# An antibody Fv against a KTSC domain protein

Target, a KTSC domain-containing protein from Chitinophagaceae: MPSTVIEYISYDAATQVLKVHFLSGAVYAYNDVPENIYEAFKKYKSKGTFLNKYIKDKYDFERIN

Starting Fv: VH: EVQLQQSGTVLARPGTSVKMSCKASGYTFTKYNMHWVKQRPGQGLEWIGSINPYTGRTNYKQKFKGKAKLTAVTSASTAYMEVNSLTNEDSAVYYCTRDDSRSGFDYWGQGTLVTVSA VL: DIQMTQTTSSLSASLGDRVTIGCRASQDILNYLNWYQQKPDGAVRLLIYYADKLQSGVPSRFSGSGSGTHFSLTISNLEQEDIGTYFCHQDILIPYTFGSGTKLEIK

The two are predicted to dock like this:
């Protein structure tokens, strides 16, 4: 699936925080995401599908803006 | 050389708590998450949860939330697990293991045997 | 939760044999599949990570294959030291889960 909702993602390995930047300007921080999960996310063709399948229901999160 | 040295065998009564330790050496303790794994006699391996020693944040398998508590003391390079309200179901060997977040659980402690009996 | 299935609970083989141990995931885990050996004394070590990558210090007679939902561990030229129980493990989705294990005995 195309990832038209997500603009880009970023990751801080020391804190294990994954940030998801949406085209709307919203930014969500997902806590305790392992680096291998971030690497899988980066490579997956549909960012939206990956987020829903592997991230959204598993990691605590907060909107940071 | 990376080593994870776990505390010794515990004989405990039901309803009490046990706190076991996992002392790390040979690497920068705060750069790798620590995981805990349970193995009941004659059974397989069950993931309990993890701690990021840099942030102190924890993750637990649902059945262990409120049952197990993971902590870390960075100045001592030591991770701890406390298991409360012990029952016979808690009798197991408990392993600590290091998460090399790109290559699985690459180093394991020798295990701590906990036996809960009346 | 992702269920990891190792259908074969035990197997017996001869020195020098080639054996293959299977592992199936209940959903797609990409290549986030690892293999561990537990010796009879309880010691556990990582053999294979990311489906087919050999861990440092592990003999090259161990190899892994597969992706998605079907994986295997192959041990060539079985040696006495290979006695133990072999577990697969997925690390794509918490809670992390292990297969039930395959016990290997040398006759």
């Amino acid at each position: 699936m195309p990832s038209t909702v997500i603009e880009y993602i970023s990751y801080d390995a020391a804190t294990q925080v994954l940030k998801v930047h949406f085209l709307s300007g919203a930014v969500y921080a997902y806590n305790d995401v392992p680096e291998n999960i971030y690497e899988a996310f980066k490579k997956y063709k549909s960012k939206g599908t990956f987020l829903n399948k592997y991230i959204k229901d598993k990691y605590d999160f907060e909107r940071i803006n | 050389e990376v080593q994870l040295q776990q505390s010794g065998t515990v004989l405990a009564r039901p309803g009490t708590s046990v706190k076991m330790s996992c002392k790390a050496s040979g690497y920068t303790f705060t750069k790798y998450n620590m995981h805990w794994v349970k193995q009941r006699p004659g059974q397989g391996l069950e993931w309990i949860g993890s701690i990021n020693p840099y942030t102190g944040r924890t993750n637990y398998k649902q059945k262990f939330k409120g049952k197990a508590k993971l902590t870390a003391v960075t100045s001592a390079s030591t991770a701890y697990m406390e298991v409360n309200s012990l029952t016979n179901e808690d009798s197991a060997v408990y392993y600590c293991t290091r998460d090399d977040s790109r290559s699985g659980f690459d180093y394991w402690g020798q295990g701590t045997l906990v036996t809960v009996s009346a | 939760d992702i269920q990891m299935t190792q259908t074969t609970s035990s197997l017996s083989a001869s020195l020098g044999d080639r054996v293959t141990i299977g592992c199936r995931a209940s959903q797609d885990i990409l290549n986030y599949l690892n293999w561990y050996q537990q010796k009879p004394d309880g010691a556990v070590r990582l053999l294979i990570y990311y489906a087919d990558k050999l861990q440092s210090g592990v003999p090259s007679r161990f190899s892994g294959s597969g992706s998605g939902t079907h994986f295997s561990l192959t041990i060539s030229n079985l040696e006495q030291e290979d006695i133990g129980t072999y577990f697969c493990h997925q690390d794509i989705l918490i809670p992390y889960t292990f297969g039930s294990g395959t016990k290997l005995e040398i006759k």

The heavy chain (HC) and light chain (LC) are each numbered sequentially, and residues without a chain label belong to the target. Every structure and binding outcome here was computed rather than measured.

In the starting model, the HC met Ala14, Thr15, Gln16, Asn31 and Asp32, while the LC lay against Tyr54, Lys58 and Tyr59. Between them, both chains touched the helix running through Glu35, Asn36 and Ile37.

## The two flanks of the site

Step 1 made the change LC L30E in CDR-L1, where leucine grazed Ala40 and Tyr44. This variant was predicted to bind less avidly than the starting design. No reliable pose emerged, so the cause was unclear.

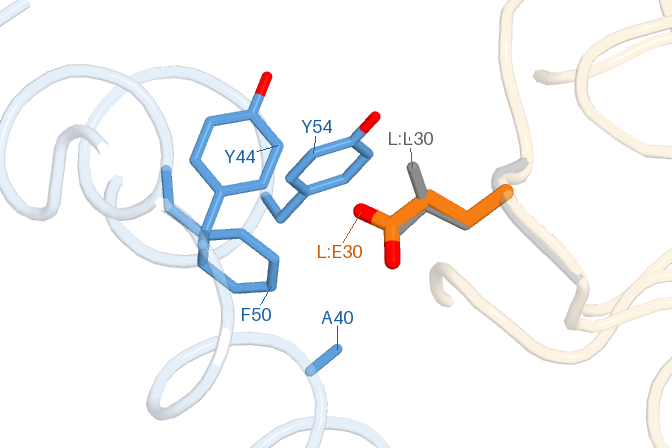
LC L30E overlaid on the earlier pose near Ala40, Tyr44 and Tyr54, with the old side chain gray, the new one orange and target residues blue. The close-ups each come from a single predicted structure, whose polar contacts are dashed; the discussion ignores those that don't recur across predictions.

Step 2 combined HC N33D with LC D91V/I92P. HC Asn33 hydrogen-bonded to Gln16, LC Asp91 brushed Asn36 and Ile37, and LC Ile92 rested on Ile37 and Tyr54. This binder was predicted to engage less tightly than the working design, and its placement was uncertain. Proline may have distorted CDR-L3, although any of the changes could have been responsible.

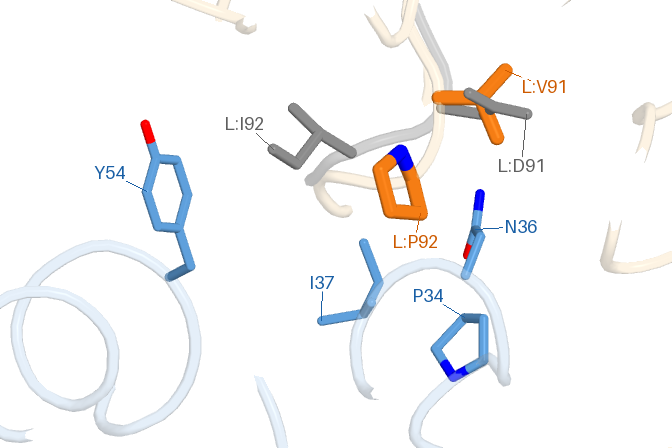
LC D91V/I92P overlaid on the earlier pose beside Asn36, Ile37 and Tyr54.

Step 3 paired HC Y54G with LC I92T/L93Y. HC Tyr54 covered Ala14 and Thr15, LC Ile92 met Ile37 and Tyr54, and LC Leu93 met Tyr54 and Lys58. With these changes, binding was expected to be weaker. No dependable model resulted, perhaps because nonpolar packing was disturbed on both flanks.

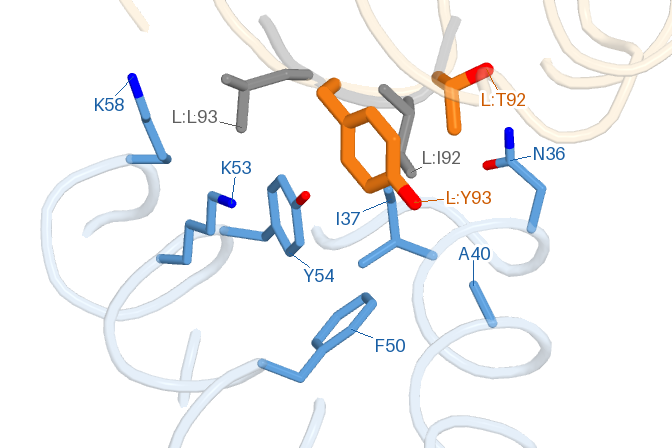
LC I92T/L93Y near Ile37, Tyr54 and Lys58.

Step 4 joined HC R57E to LC D91H/Y96F. HC Arg57 lay against Asn31 and formed a salt bridge with Asp32, while LC Asp91 skimmed Asn36 and Ile37, and LC Tyr96 skimmed Pro34. The variant was computed to bind less avidly, and its pose was unresolved. Glutamate facing Asp32 plausibly caused repulsion, but it was not tested alone.

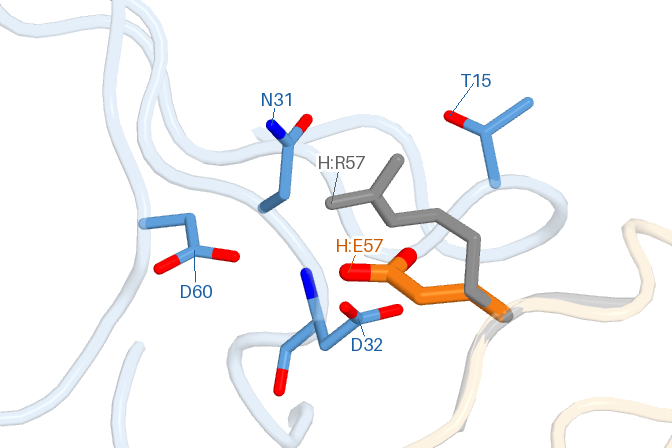
HC R57E overlaid on the earlier pose near Asn31 and Asp32.

## The light-chain loops around target Tyr54

Step 5 tried LC L93Y alone, replacing the leucine against Tyr54 and Lys58. The model predicted looser engagement than for the working design, without settling on a pose. A rigid aromatic ring may have fitted poorly in the space leucine filled.

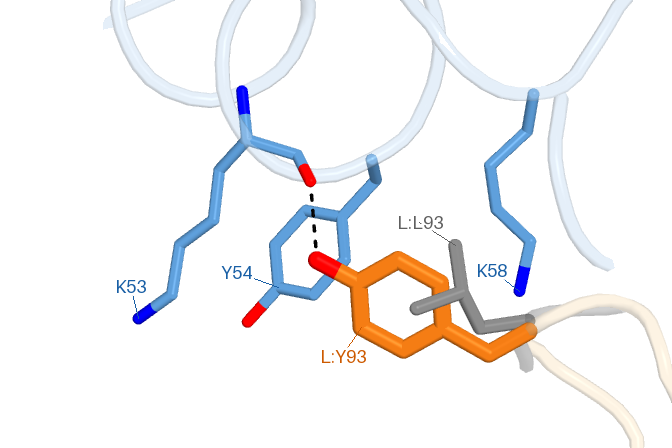
LC L93Y beside Tyr54 and Lys58.

Step 6 introduced LC D28W, at an aspartate whose backbone hydrogen-bonded to Tyr54. With tryptophan there, the binder was expected to hold less tightly, and its contacts could not be assigned. A backbone bond can survive substitution, so added bulk or lost charge near Lys53 seemed the likelier cause.

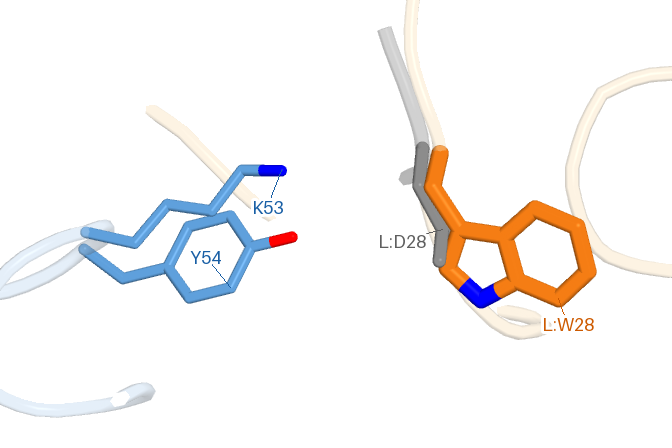
LC D28W near Lys53 and Tyr54.

Step 7 made LC I92A, shortening the side chain that touched Ile37 and Tyr54. This variant was predicted to bind less avidly and had no trustworthy pose. Alanine probably left too little hydrocarbon to cover that patch.

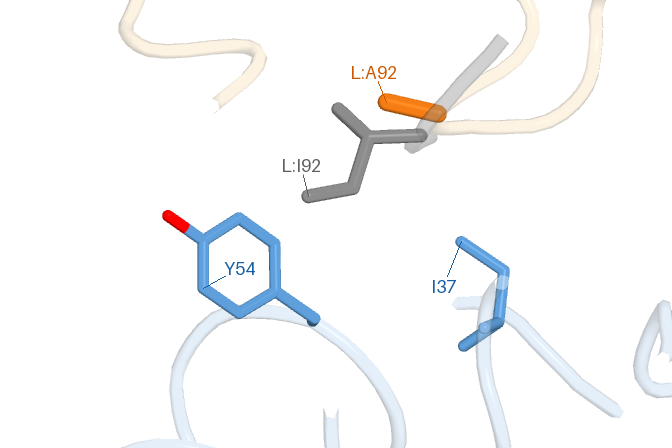
LC I92A beside Ile37 and Tyr54.

## The Asn36 helix and its surroundings

Step 8 combined HC R57D with LC Y32R/Y96M. HC Arg57 paired with Asp32, and LC Tyr96 brushed Pro34. LC Tyr32 lay on Asn36 and Ala40 and hydrogen-bonded to the Asn36 backbone. This binder was predicted to engage less tightly, with no clear placement. An acid again faced Asp32, though the LC changes could also have contributed.

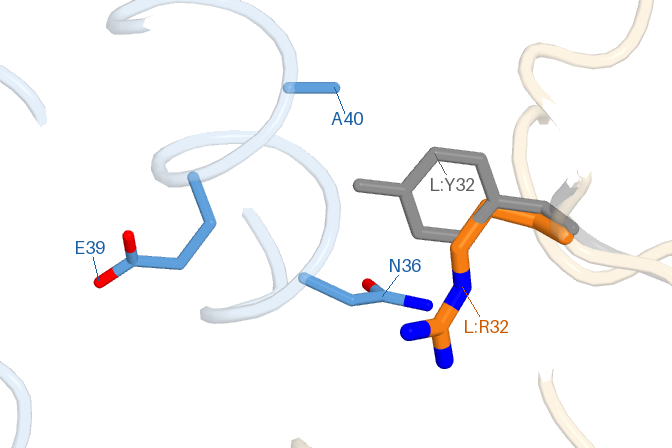
LC Y32R overlaid on the earlier pose near Asn36, Glu39 and Ala40.

Step 9 tested HC R57S/S101P with LC Y50D. HC Arg57 contacted Asn31 and Asp32, HC Ser101 touched Glu35 and shared a backbone-to-backbone hydrogen bond with Asn36, and LC Tyr50 had no steady contact. Weaker binding was expected, and the pose remained uncertain. HC Ser57 could not keep the salt bridge and proline might have bent CDR-H3, but neither effect was isolated.

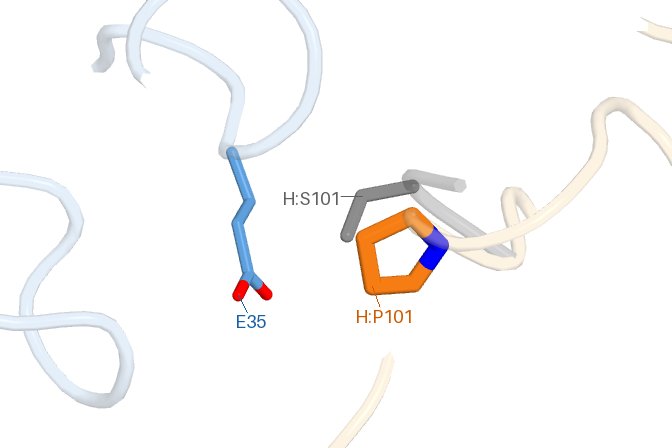
HC S101P overlaid on the earlier pose beside Glu35.

Step 10 made LC I94F, where isoleucine leaned on Tyr59. The variant was computed to bind about as well as the working design. Phenylalanine kept that contact and also reached Pro34, suggesting spare room that offered little reward. The change was not kept, so the starting sequence remained the working design.

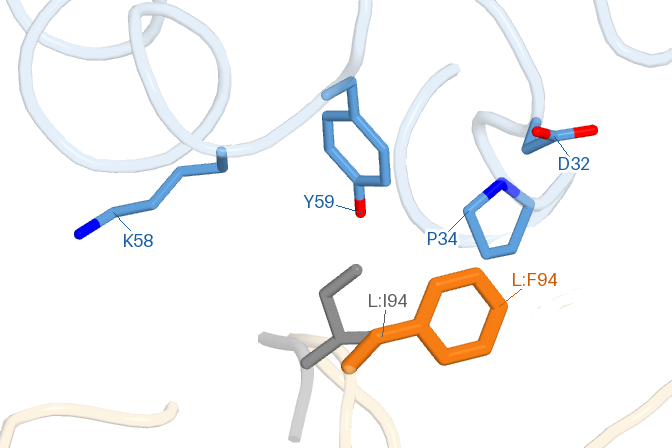
LC I94F near Pro34 and Tyr59.

Step 11 tried LC Y32M, replacing the tyrosine that covered Asn36 and Ala40 and bonded to the Asn36 backbone. This binder was predicted to engage more tightly and became the working design. Methionine gave up the hydrogen bond and lay against Asn36 and Ile37. HC Ser101 gained contact with Pro34, HC Arg102 with Glu35 and LC Leu30 with Tyr44, while HC Thr55 left Thr15, LC Ile92 left Ile37 and LC Ile94 left Tyr59. A flexible, uncharged side chain may have let the helix settle more comfortably.

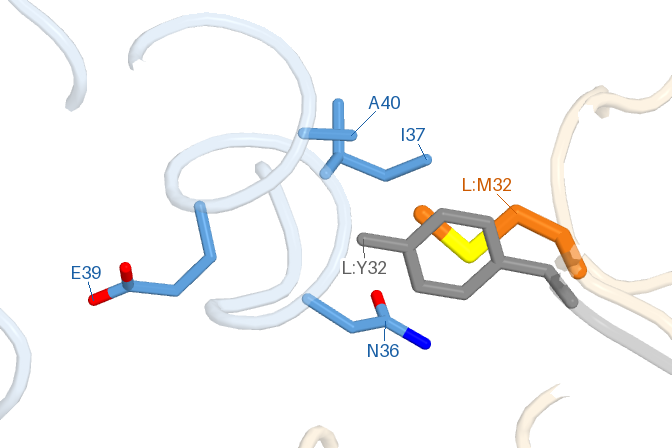
LC Y32M beside Asn36, Ile37 and Ala40.

Step 12 combined HC N33Q/R102A with LC M32R. HC Asn33 bonded to Gln16, HC Arg102 formed a salt bridge with Glu35, and LC Met32 touched Asn36 and Ile37. With these changes, the binder was expected to bind far less tightly, and no credible pose appeared. Charge near Ile37 or a longer amide at Gln16 might have been costly, but the effects could not be separated.

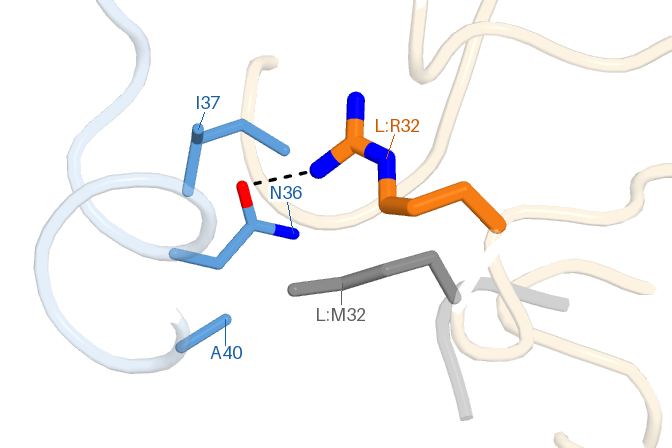
LC M32R near Asn36, Ile37 and Ala40.

## Across the interface, from Thr15 to Lys53

Step 13 made HC Y54F/D99A/R102S. HC Tyr54 now rested on Thr15, HC Asp99 had no steady contact, and HC Arg102 paired with Glu35. The variant was predicted to bind more avidly, and all three changes were carried forward. HC Phe54 covered Ala14 and Thr15, HC Ala99 stayed clear of the target, and HC Ser102 only grazed Asn36. HC Arg57 regained its salt bridge with Asp32 and LC Leu30 reached Tyr54, while HC Ser101 left Pro34. No single change could be credited, but the Glu35 salt bridge appeared dispensable.

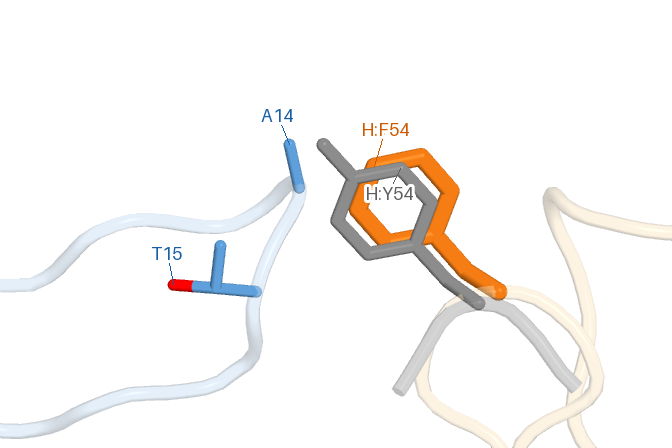
HC Y54F beside Ala14 and Thr15.

Step 14 introduced LC D91N, at the aspartate that brushed Asn36 and Ile37. This binder was predicted to engage far more tightly and became the working design. The LC Asn91 backbone hydrogen-bonded to Asn36, as did HC Ser103, and LC Tyr50 moved against the same residue. LC Met32 lost touch with Ile37. Removing a charge while preserving size and polarity probably helped the loops close around Asn36. Valine and histidine had been tried here only alongside other changes.

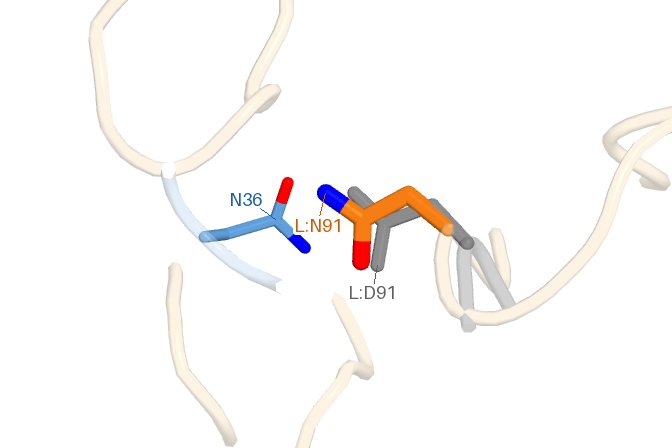
LC D91N beside Asn36.

Step 15 combined HC Y32H/T58A with LC L30E. Neither HC residue touched the target steadily, and LC Leu30 rested on Tyr54. With these changes, tighter binding was expected, and all were kept. The HC positions still made no steady contact, but LC Glu30 nestled against Tyr44 and Tyr54 and hydrogen-bonded to both. It also formed a salt bridge with Lys53, as did LC Asp28. These contacts suggested a role for the glutamate, although it was not isolated here. Its different showing in step 1 implied that the surrounding sequence mattered.

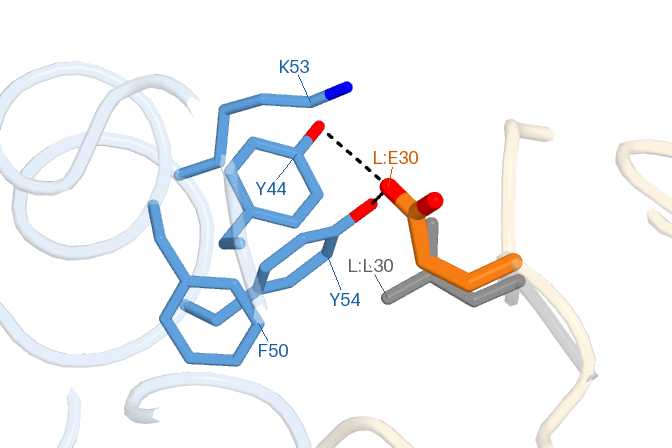
LC L30E among Tyr44, Lys53 and Tyr54.

## What the target wants from a binder

The best design overall carried HC Y32H/Y54F/T58A/D99A/R102S and LC L30E/Y32M/D91N. It had a confidently modelled interface and was predicted to bind far more tightly than the start.

Final Fv: VH: EVQLQQSGTVLARPGTSVKMSCKASGYTFTKHNMHWVKQRPGQGLEWIGSINPFTGRANYKQKFKGKAKLTAVTSASTAYMEVNSLTNEDSAVYYCTRADSSSGFDYWGQGTLVTVSA VL: DIQMTQTTSSLSASLGDRVTIGCRASQDIENMLNWYQQKPDGAVRLLIYYADKLQSGVPSRFSGSGSGTHFSLTISNLEQEDIGTYFCHQNILIPYTFGSGTKLEIK

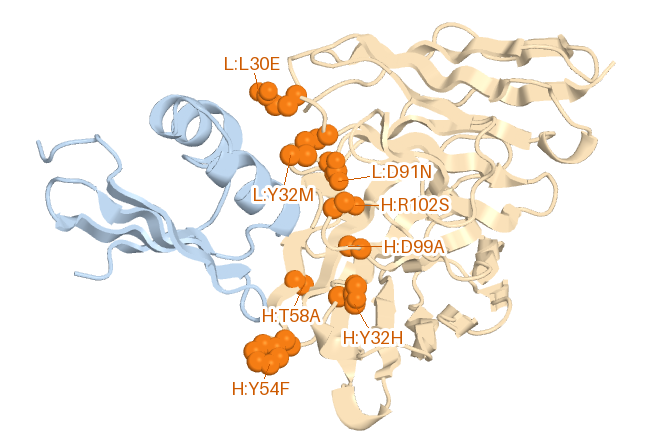
The final complex, with the target pale blue, the binder pale orange and side chains that differ from the start as orange spheres.

The predictions favored uncharged residues around Asn36: flexible LC Met32, polar LC Asn91, aromatic LC Tyr50, and small HC Ser101 and Ser103. On one flank, the favored design offered the amides of HC Asn33 and Asn52 to Gln16, the HC Phe54 ring to Ala14 and Thr15, and HC Arg57 and Asn59 to Asp32. On the other, aliphatic LC Ile92 and Leu93 covered Tyr54, while acidic LC Asp28 and Glu30 met Lys53, with the glutamate favored only alongside the other changes.

In the starting background, the predictions disfavored shrinking LC Ile92 or placing bulky aromatics at LC 28 or 93. Acids at HC 57, arginine at LC 32 and proline at LC 92 or HC 101 also looked worth avoiding, though that evidence came only from combined changes.